# Editing a minibinder against a hemerythrin-like protein

The target is a hemerythrin-like domain-containing protein from Oceanospirillaceae.

Target sequence: MPLLDLSAVPHVALSFMNDDHATATELANQLHAEIALAQDTNNTAKITELLTELYQHNVEHFAREELQMVDAAFPPYDCHKGEHERVLAQMQDVLSTWQKEHDLSQLSHYLSDVMIPWFIQHINTMDTVTAMFISRQQR

Starting binder: MRVKRIKINFVYDRGDRVTHVLVDLFDEDGEFLATIQLSPEEIEKVVKYFNLPPPEPLVFTIILDVGVEVDESKVRVIR

Modelled complex:
Amino acid sequence: MPLLDLSAVPHVALSFMNDDHATATELANQLHAEIALAQDTNNTAKITELLTELYQHNVEHFAREELQMVDAAFPPYDCHKGEHERVLAQMQDVLSTWQKEHDLSQLSHYLSDVMIPWFIQHINTMDTVTAMFISRQQR
Amino acid sequence: MRVKRIKINFVYDRGDRVTHVLVDLFDEDGEFLATIQLSPEEIEKVVKYFNLPPPEPLVFTIILDVGVEVDESKVRVIR
């Protein structure tokens, strides 16, 4: 069972954001599946690989959004970027803790109870306002 | 501009203070006309007027149906 159904991910007014959100969802679902398998296999290396890839994807995705916000002179840029910085710092801590402890339950909790709820709400609120603003400047 | 619907987007910082208010303006057909950024004085007035919920997430939006003529020279249009 996937952690997050791709059809449940909200869409915003900019296609690159929707594409990046879909990629993040696919990586999160792959990571979720590997965590379930690792209960039996102890394949911690694949989990580390996927978690690192998801982190790097988020770094690149947030950078793309932030560039667009700067180019459009989006007035609440600092608020939106601040959320990105908070989330990346949080995820760095999660990755560091995972590498030291290999605690499957803790990582699973982060995905299901912290990251996914934030992801959906951020898209519905800050990303929606940001994408709408940027898309209208391009018209 | 003849405005029939507005979306008022309140953006908060993590200290629960509204830092920006962006107002999206639409005509009768639902077509986008412009976005207005409120001044600090205007933000203070609208925050006082509305009983806003605690911010989580960092954006709260109100949608109003209106019927007003907006003079572009008297507002801060940012697109």
């Amino acid at each position: 069972m996937p952690l997050l159904d791709l059809s449940a991910v909200p869409h915003v007014a900019l296609s690159f954001m929707n594409d990046d959100h879909a990629t993040a969802t696919e990586l999160a679902n792959q990571l979720h599946a590997e965590i379930a398998l690792a209960q039996d296999t102890n394949n911690t290396a694949k989990i580390t690989e996927l978690l690192t890839e998801l982190y790097q994807h988020n770094v690149e995705h947030f950078a793309r959004e932030e560039l667009q916000m700067v180019d459009a002179a989006f007035p609440p840029y600092d608020c939106h970027k601040g959320e990105h910085e908070r989330v990346l710092a949080q995820m760095q801590d999660v990755l560091s803790t995972w590498q030291k402890e290999h605690d499957l339950s803790q990582l699973s909790h982060y995905l299901s109870d912290v990251m996914i709820p934030w992801f959906i709400q951020h898209i519905n609120t800050m990303d929606t306002v940001t994408a709408m603003f940027i898309s209208r400047q391009q018209r | 501009m003849r405005v029939k619907r507005i979306k008022i987007n309140f953006v908060y910082d993590r200290g629960d203070r509204v830092t920006h208010v962006l107002v999206d303006l639409f005509d009768e057909d639902g077509e986008f006309l412009a976005t207005i950024q409120l001044s600090p004085e205007e933000i203070e007035k609208v925050v006082k007027y509305f009983n806003l919920p605690p911010p989580e997430p960092l954006v709260f939006t109100i949608i109003l149906d209106v019927g007003v003529e907006v003079d572009e020279s008297k507002v801060r249009v940012i697109r």

All structures and binding effects described here are computed predictions, not measurements.

## T19A/P57F

T19A/P57F is expected to enhance affinity over the starting binder and becomes the baseline, the design on which edits are made and judged. Binder position 19, on strand 2, only grazes target C79 before and after. Loop position 57 keeps target Q121 and trades T125 for W118. Aromatic contact with that tryptophan is a plausible benefit, but neither edit is tested alone.

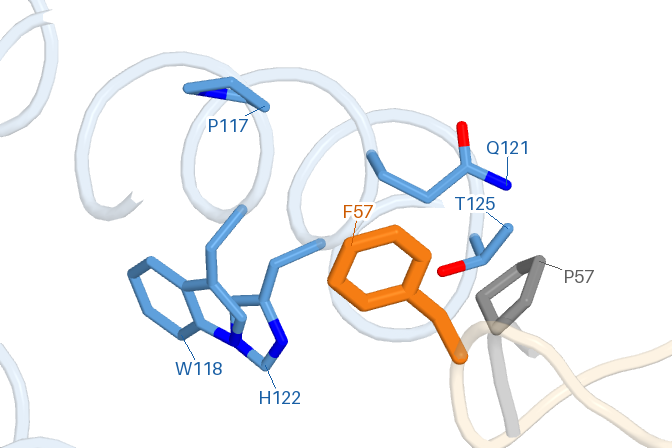
P57F, with the old side chain gray, the new one orange, and target residues including W118, Q121 and T125 blue. Here and below, any dashes link polar atoms that lie close in one sampled model; only those that persist from model to model count as bonds in the text.

## T35Q

T35Q is expected to reduce affinity sharply. On binder strand 3, threonine only brushes target R136, whereas glutamine lies against F133, and binder I78 loses target P75. The longer side chain may disturb the packing nearby, so threonine stays.

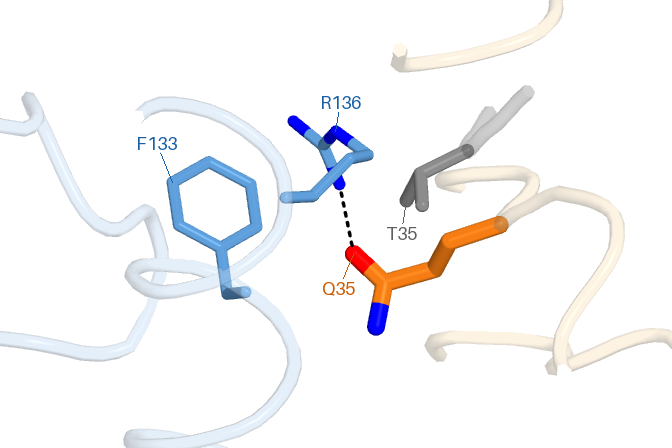
T35Q beside target F133 and R136.

## V11F

V11F is expected to enhance affinity greatly and joins the baseline. Valine on binder strand 1 touches target P76, C79 and M126. Phenylalanine keeps P76 and M126 and exchanges C79 for F74 and V129. Its ring probably fills a hydrophobic space that valine is too short to span.

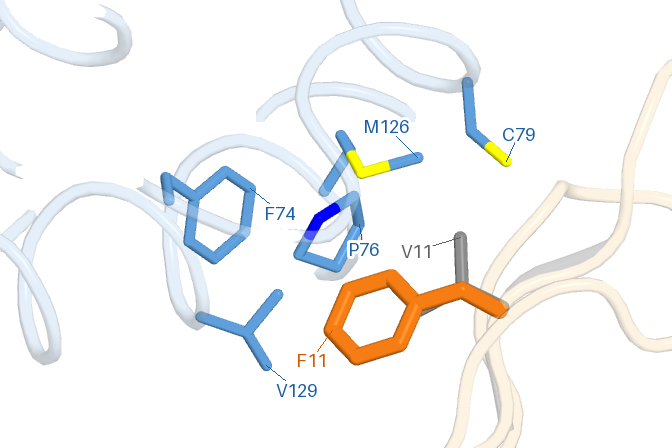
V11F among target F74, P76, C79, M126 and V129.

## H20A/F32E

A large reduction in affinity is expected from H20A/F32E, which is set aside. Binder H20, on strand 2, rests against target P75 and P76 and hydrogen-bonds to D78 and the P75 backbone. Alanine retains only the P76 contact. At loop position 32, glutamate keeps target R136 and adds M132. The missing hydrogen bonds are a likely cost, although either edit could contribute.

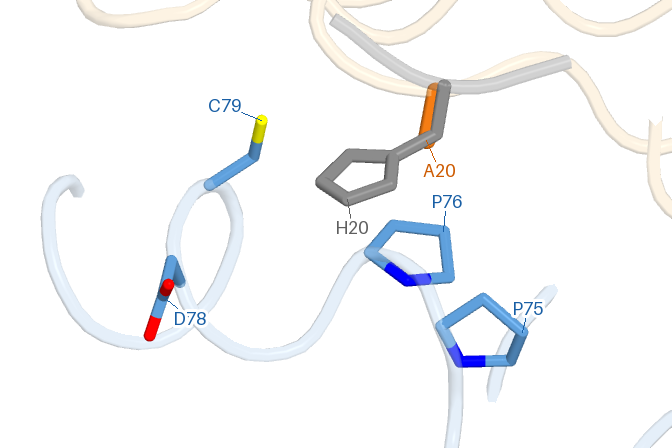
H20A near target P75, P76 and D78.

## F32E/F57M

Together, F32E/F57M is expected to reduce affinity, so both loop phenylalanines remain. Binder E32 forms a salt bridge with target R136, and binder T35 gains a hydrogen bond to it, but binder D24 loses its own bridge to that arginine. M57 keeps target Q121 and loses W118. A new charge pair may simply replace an existing one.

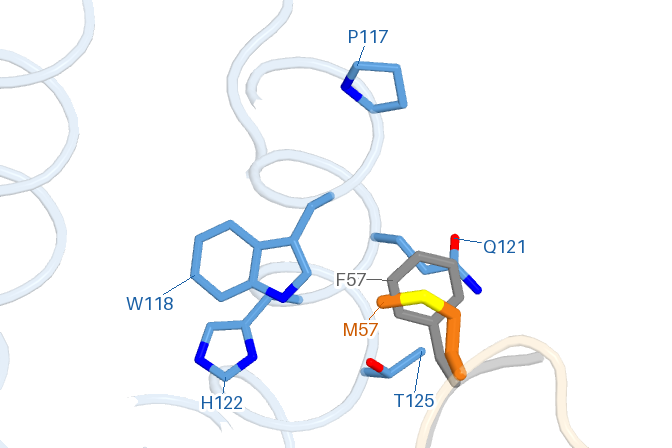
F57M near target W118 and Q121.

## H20A/Q37E

H20A/Q37E is expected to reduce affinity substantially and is not kept. Alanine again gives up the hydrogen bonds to target P75 and D78, and binder F11 loses target M126. Position 37, on strand 3, touches target P75 either way. Suspicion falls on H20A, though a new negative charge near target D78 could also hurt.

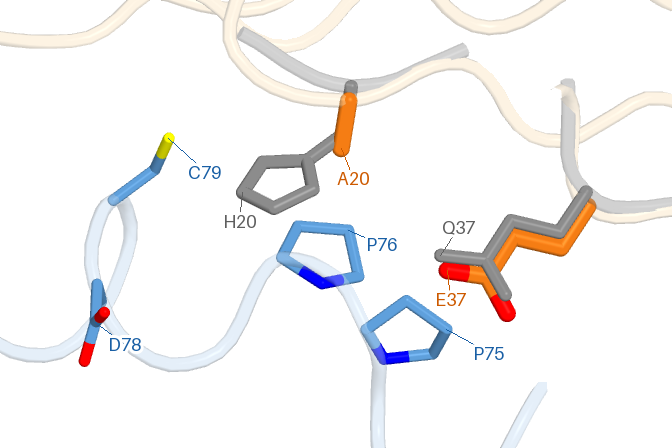
H20A/Q37E with target P75, P76, D78 and C79.

## F11Q

With F11Q, expected affinity is greatly reduced, and the baseline stands. Glutamine touches target P76 and C79 but loses F74, M126 and V129, while binder L58 parts from target E83. A polar amide appears to be a poor substitute for an aromatic ring among these nonpolar side chains.

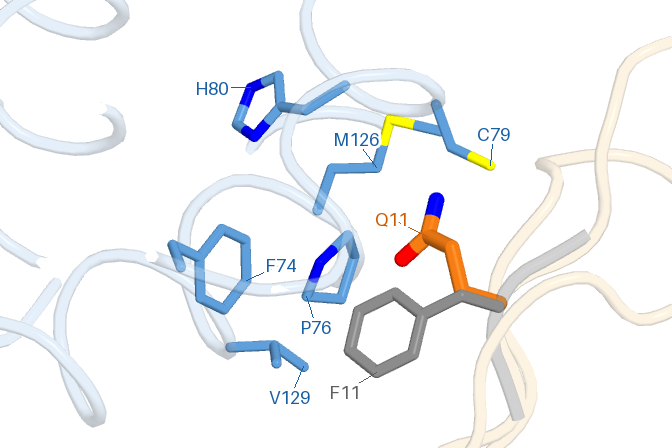
F11Q among target F74, P76, C79, M126 and V129.

## H20S/L58K

The H20S/L58K variant is expected to reduce affinity and is dropped. Serine touches only target P76 and seems too short to reproduce histidine's hydrogen bonds. At binder loop position 58, lysine meets target E83 and M126, as leucine does. The lost contacts point to position 20, but this pair alone cannot separate the effects.

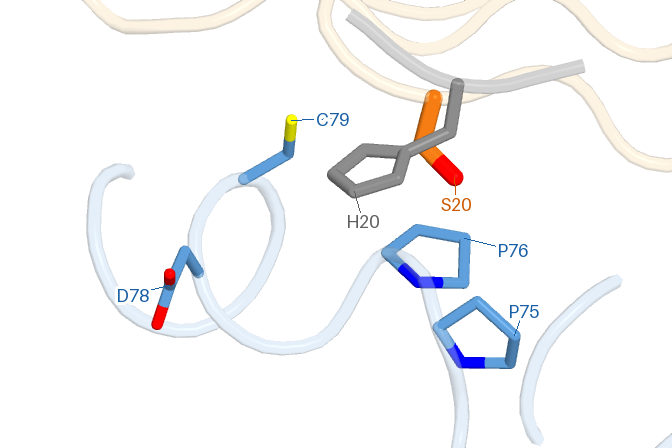
H20S beside target P75, P76 and D78.

## R79T

R79T is expected to leave affinity about the same, and the baseline keeps arginine. The binder's last residue exchanges a backbone hydrogen bond to target Q137 for contact with F133. The two may offset each other, or the chain end may contribute little.

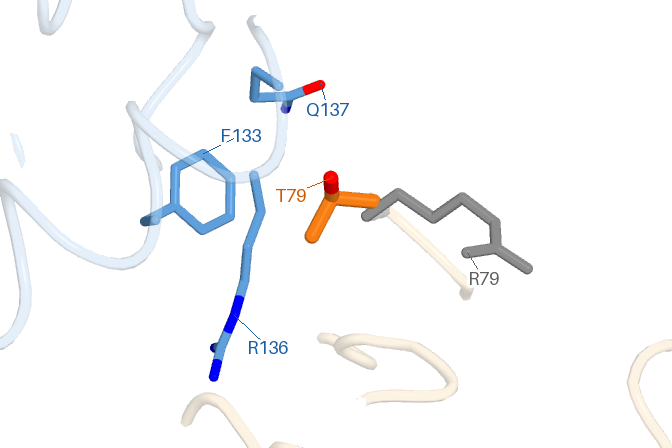
R79T near target F133, R136 and Q137.

## F11W/T35N

Reduced affinity is expected for F11W/T35N, so neither edit is retained. Tryptophan keeps phenylalanine's partners and adds target C79 and H80, while N35 only skims target F133. Elsewhere, binder Q37 and I78 lose target P75, and binder L58 loses target E83. The larger ring may push its neighbors away, although T35N could share the cost.

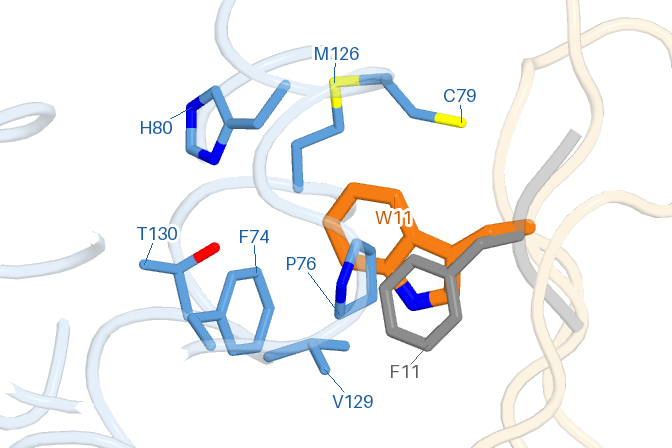
F11W among target F74, P76, C79, H80, M126 and V129.

## H20L

H20L is expected to reduce affinity strongly, and histidine stays. Leucine preserves contact with target P75 and P76, but its side chain cannot hydrogen-bond to the P75 backbone or D78. Because the packing survives this single edit, the polar interactions are probably what makes histidine valuable.

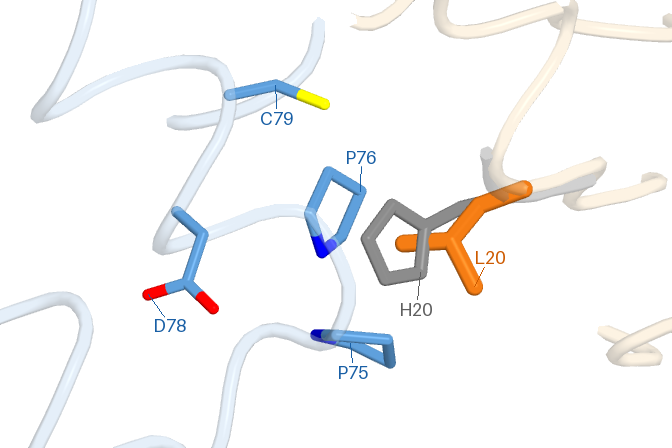
H20L against target P75, P76 and D78.

## H20R

For H20R, a steep reduction in affinity is expected, leaving the baseline unchanged. Arginine replaces histidine's contacts with a salt bridge to target D71, and the binder sits differently on the target. Hydrogen-bonding ability alone seems insufficient, since the side chain must also have a suitable length and shape.

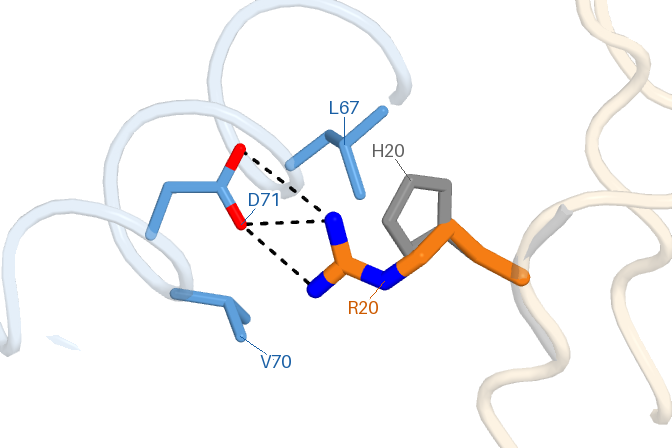
H20R near target L67, V70 and D71, with the old binder laid onto the new pose.

## T35Y

T35Y is expected to reduce affinity and is set aside. Threonine lightly touches target F133 and R136, whereas tyrosine settles against F133. Binder I78 loses target P75 and F133, and binder H20 loses its bond to the P75 backbone. As with glutamine, a local gain seems to cost contacts elsewhere, though size alone does not explain why glutamine fares worse.

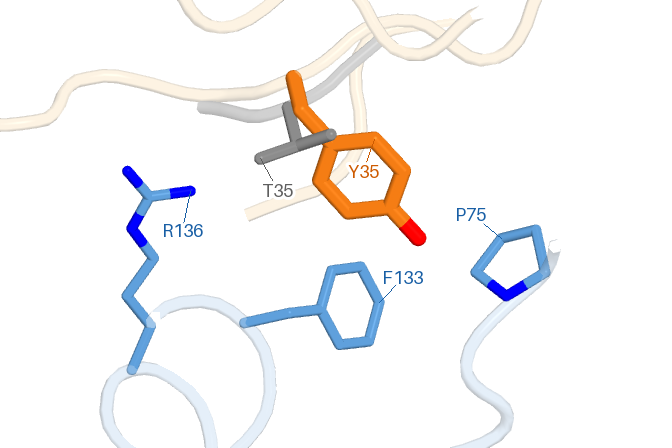
T35Y with target P75, F133 and R136.

## L58K

On its own, L58K is expected to enhance affinity, and it enters the baseline. Lysine stays against target E83 and gives up M126, while binder R14 gains a salt bridge with target E85. Positive charge plausibly suits this acidic stretch of helix, even without a salt bridge from K58 itself. This also implicates serine in the earlier H20S/L58K result.

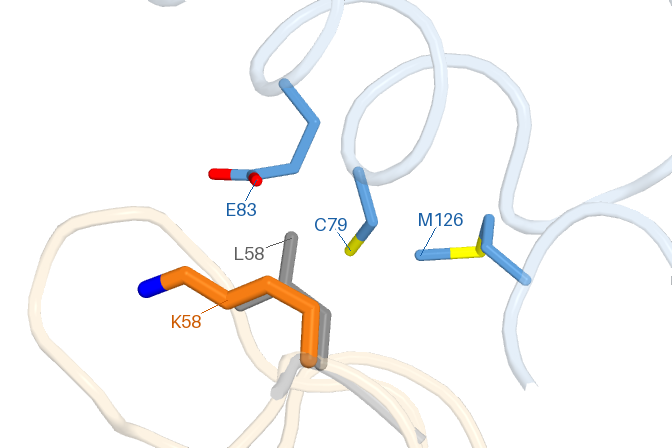
L58K near target C79, E83 and M126.

## F32V

F32V is expected to reduce affinity greatly, so phenylalanine remains. Valine still touches target R136 and adds M132, but binder D24 loses its salt bridge to R136. Target R139 also loses a hydrogen bond with the binder's L33 backbone and a salt bridge with binder E72. The flat ring may position R136 and support the surrounding polar network.

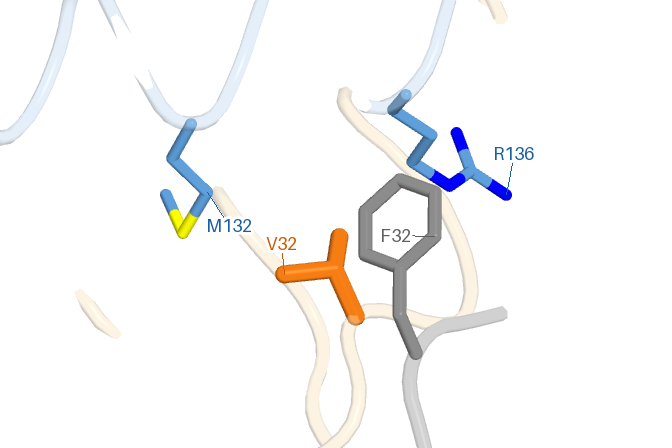
F32V beside target M132 and R136.

## K58R/V77G

The pair K58R/V77G is expected to reduce affinity and is not carried forward. Arginine touches target E83 as lysine does. Glycine at loop position 77 removes valine's contact with target R139, whose links to binder L33 and E72 also disappear. V77G is the likelier cause, though it is not isolated.

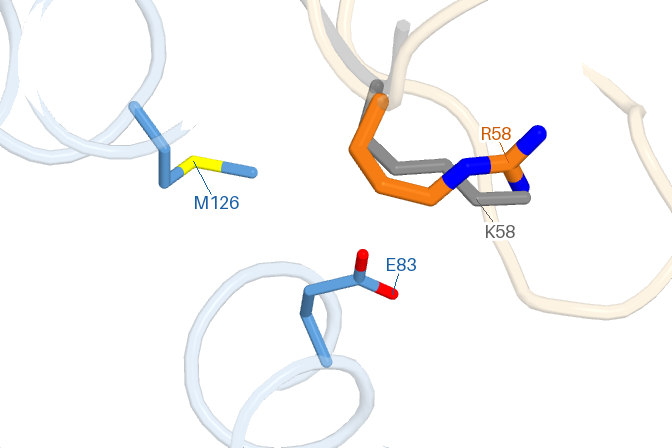
K58R with target E83 and M126.

## L22F

Expected affinity is sharply reduced by L22F, and leucine stays. On binder strand 2, phenylalanine keeps target P76 and trades P75 for F74 and V129. Binder T35 loses target F133, and binder L33 and E72 lose target R139. Binder F11 already contacts target F74 and V129, so a second ring may crowd that patch.

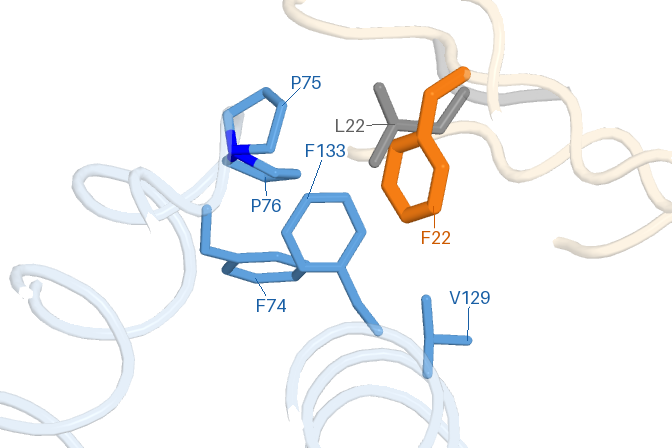
L22F among target F74, P75, P76, V129 and F133.

## R14D/F32E

R14D/F32E is expected to reduce affinity severely and is discarded. Reversing the charge at binder loop position 14 removes the salt bridge to target E85 and leaves no lasting contact. Binder E32 bridges to target R136, but binder L33 and E72 lose target R139. Both edits may contribute, with aspartate possibly repelled by the acidic helix.

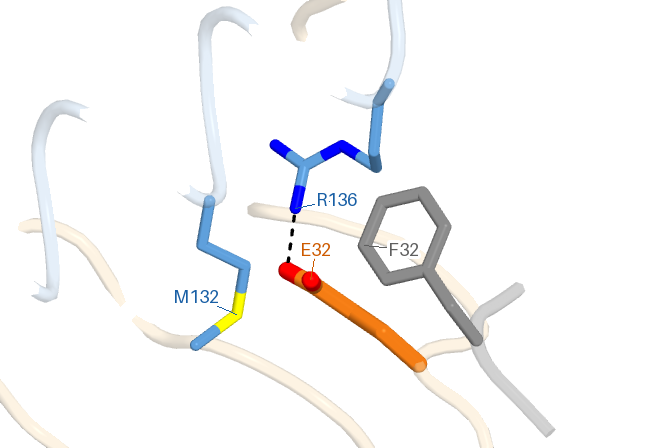
F32E beside target M132 and R136.

## D24W

D24W is expected to reduce affinity by a wide margin, so the baseline holds. On binder strand 2, aspartate's salt bridge to target R136 gives way to tryptophan contacts with V129 and M132. Binder L33 and E72 lose target R139, and binder T35 loses target F133. The added hydrophobic contact apparently cannot repay these losses.

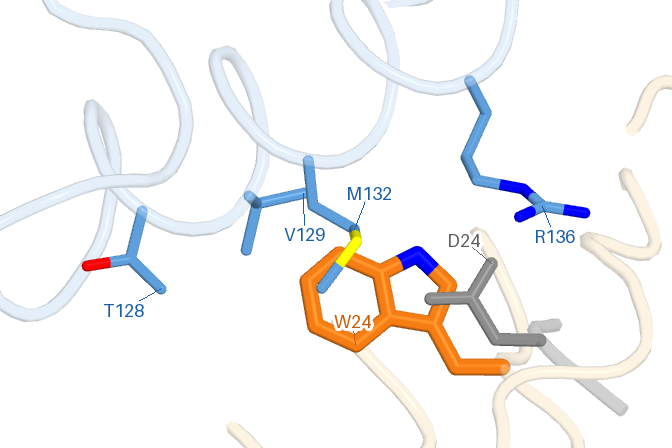
D24W near target V129, M132 and R136.

## What the predictions favor

The best design carries V11F/T19A/P57F/L58K. Together these edits are expected to enhance affinity greatly over the start, and the interface is predicted with confidence.

Final binder: MRVKRIKINFFYDRGDRVAHVLVDLFDEDGEFLATIQLSPEEIEKVVKYFNLPPPEFKVFTIILDVGVEVDESKVRVIR

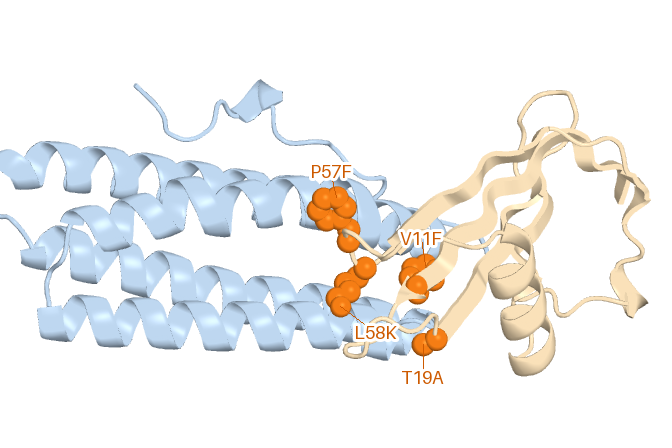
The final complex, with the target pale blue, the binder pale orange and side chains that differ from the start as orange spheres.

The predictions favor phenylalanine at binder position 11, against target F74, P76, M126 and V129, and histidine at 20, hydrogen-bonded to target D78 and the P75 backbone. Valine or glutamine at 11 fares much worse, and every variant that replaces H20 falls behind.

Along the target's acidic helix, they favor positive binder residues, with K58 beside target E83 and R14 paired with target E85. Around target R136 they favor binder aspartate at 24 and phenylalanine at 32, and around target R139, intact contacts from binder L33, E72 and V77. Support for binder R14, A19, F57 and V77 comes only from paired edits.

The models argue against enlarging binder L22 or T35, and against gaining a local contact at the expense of the surrounding hydrogen bonds and salt bridges.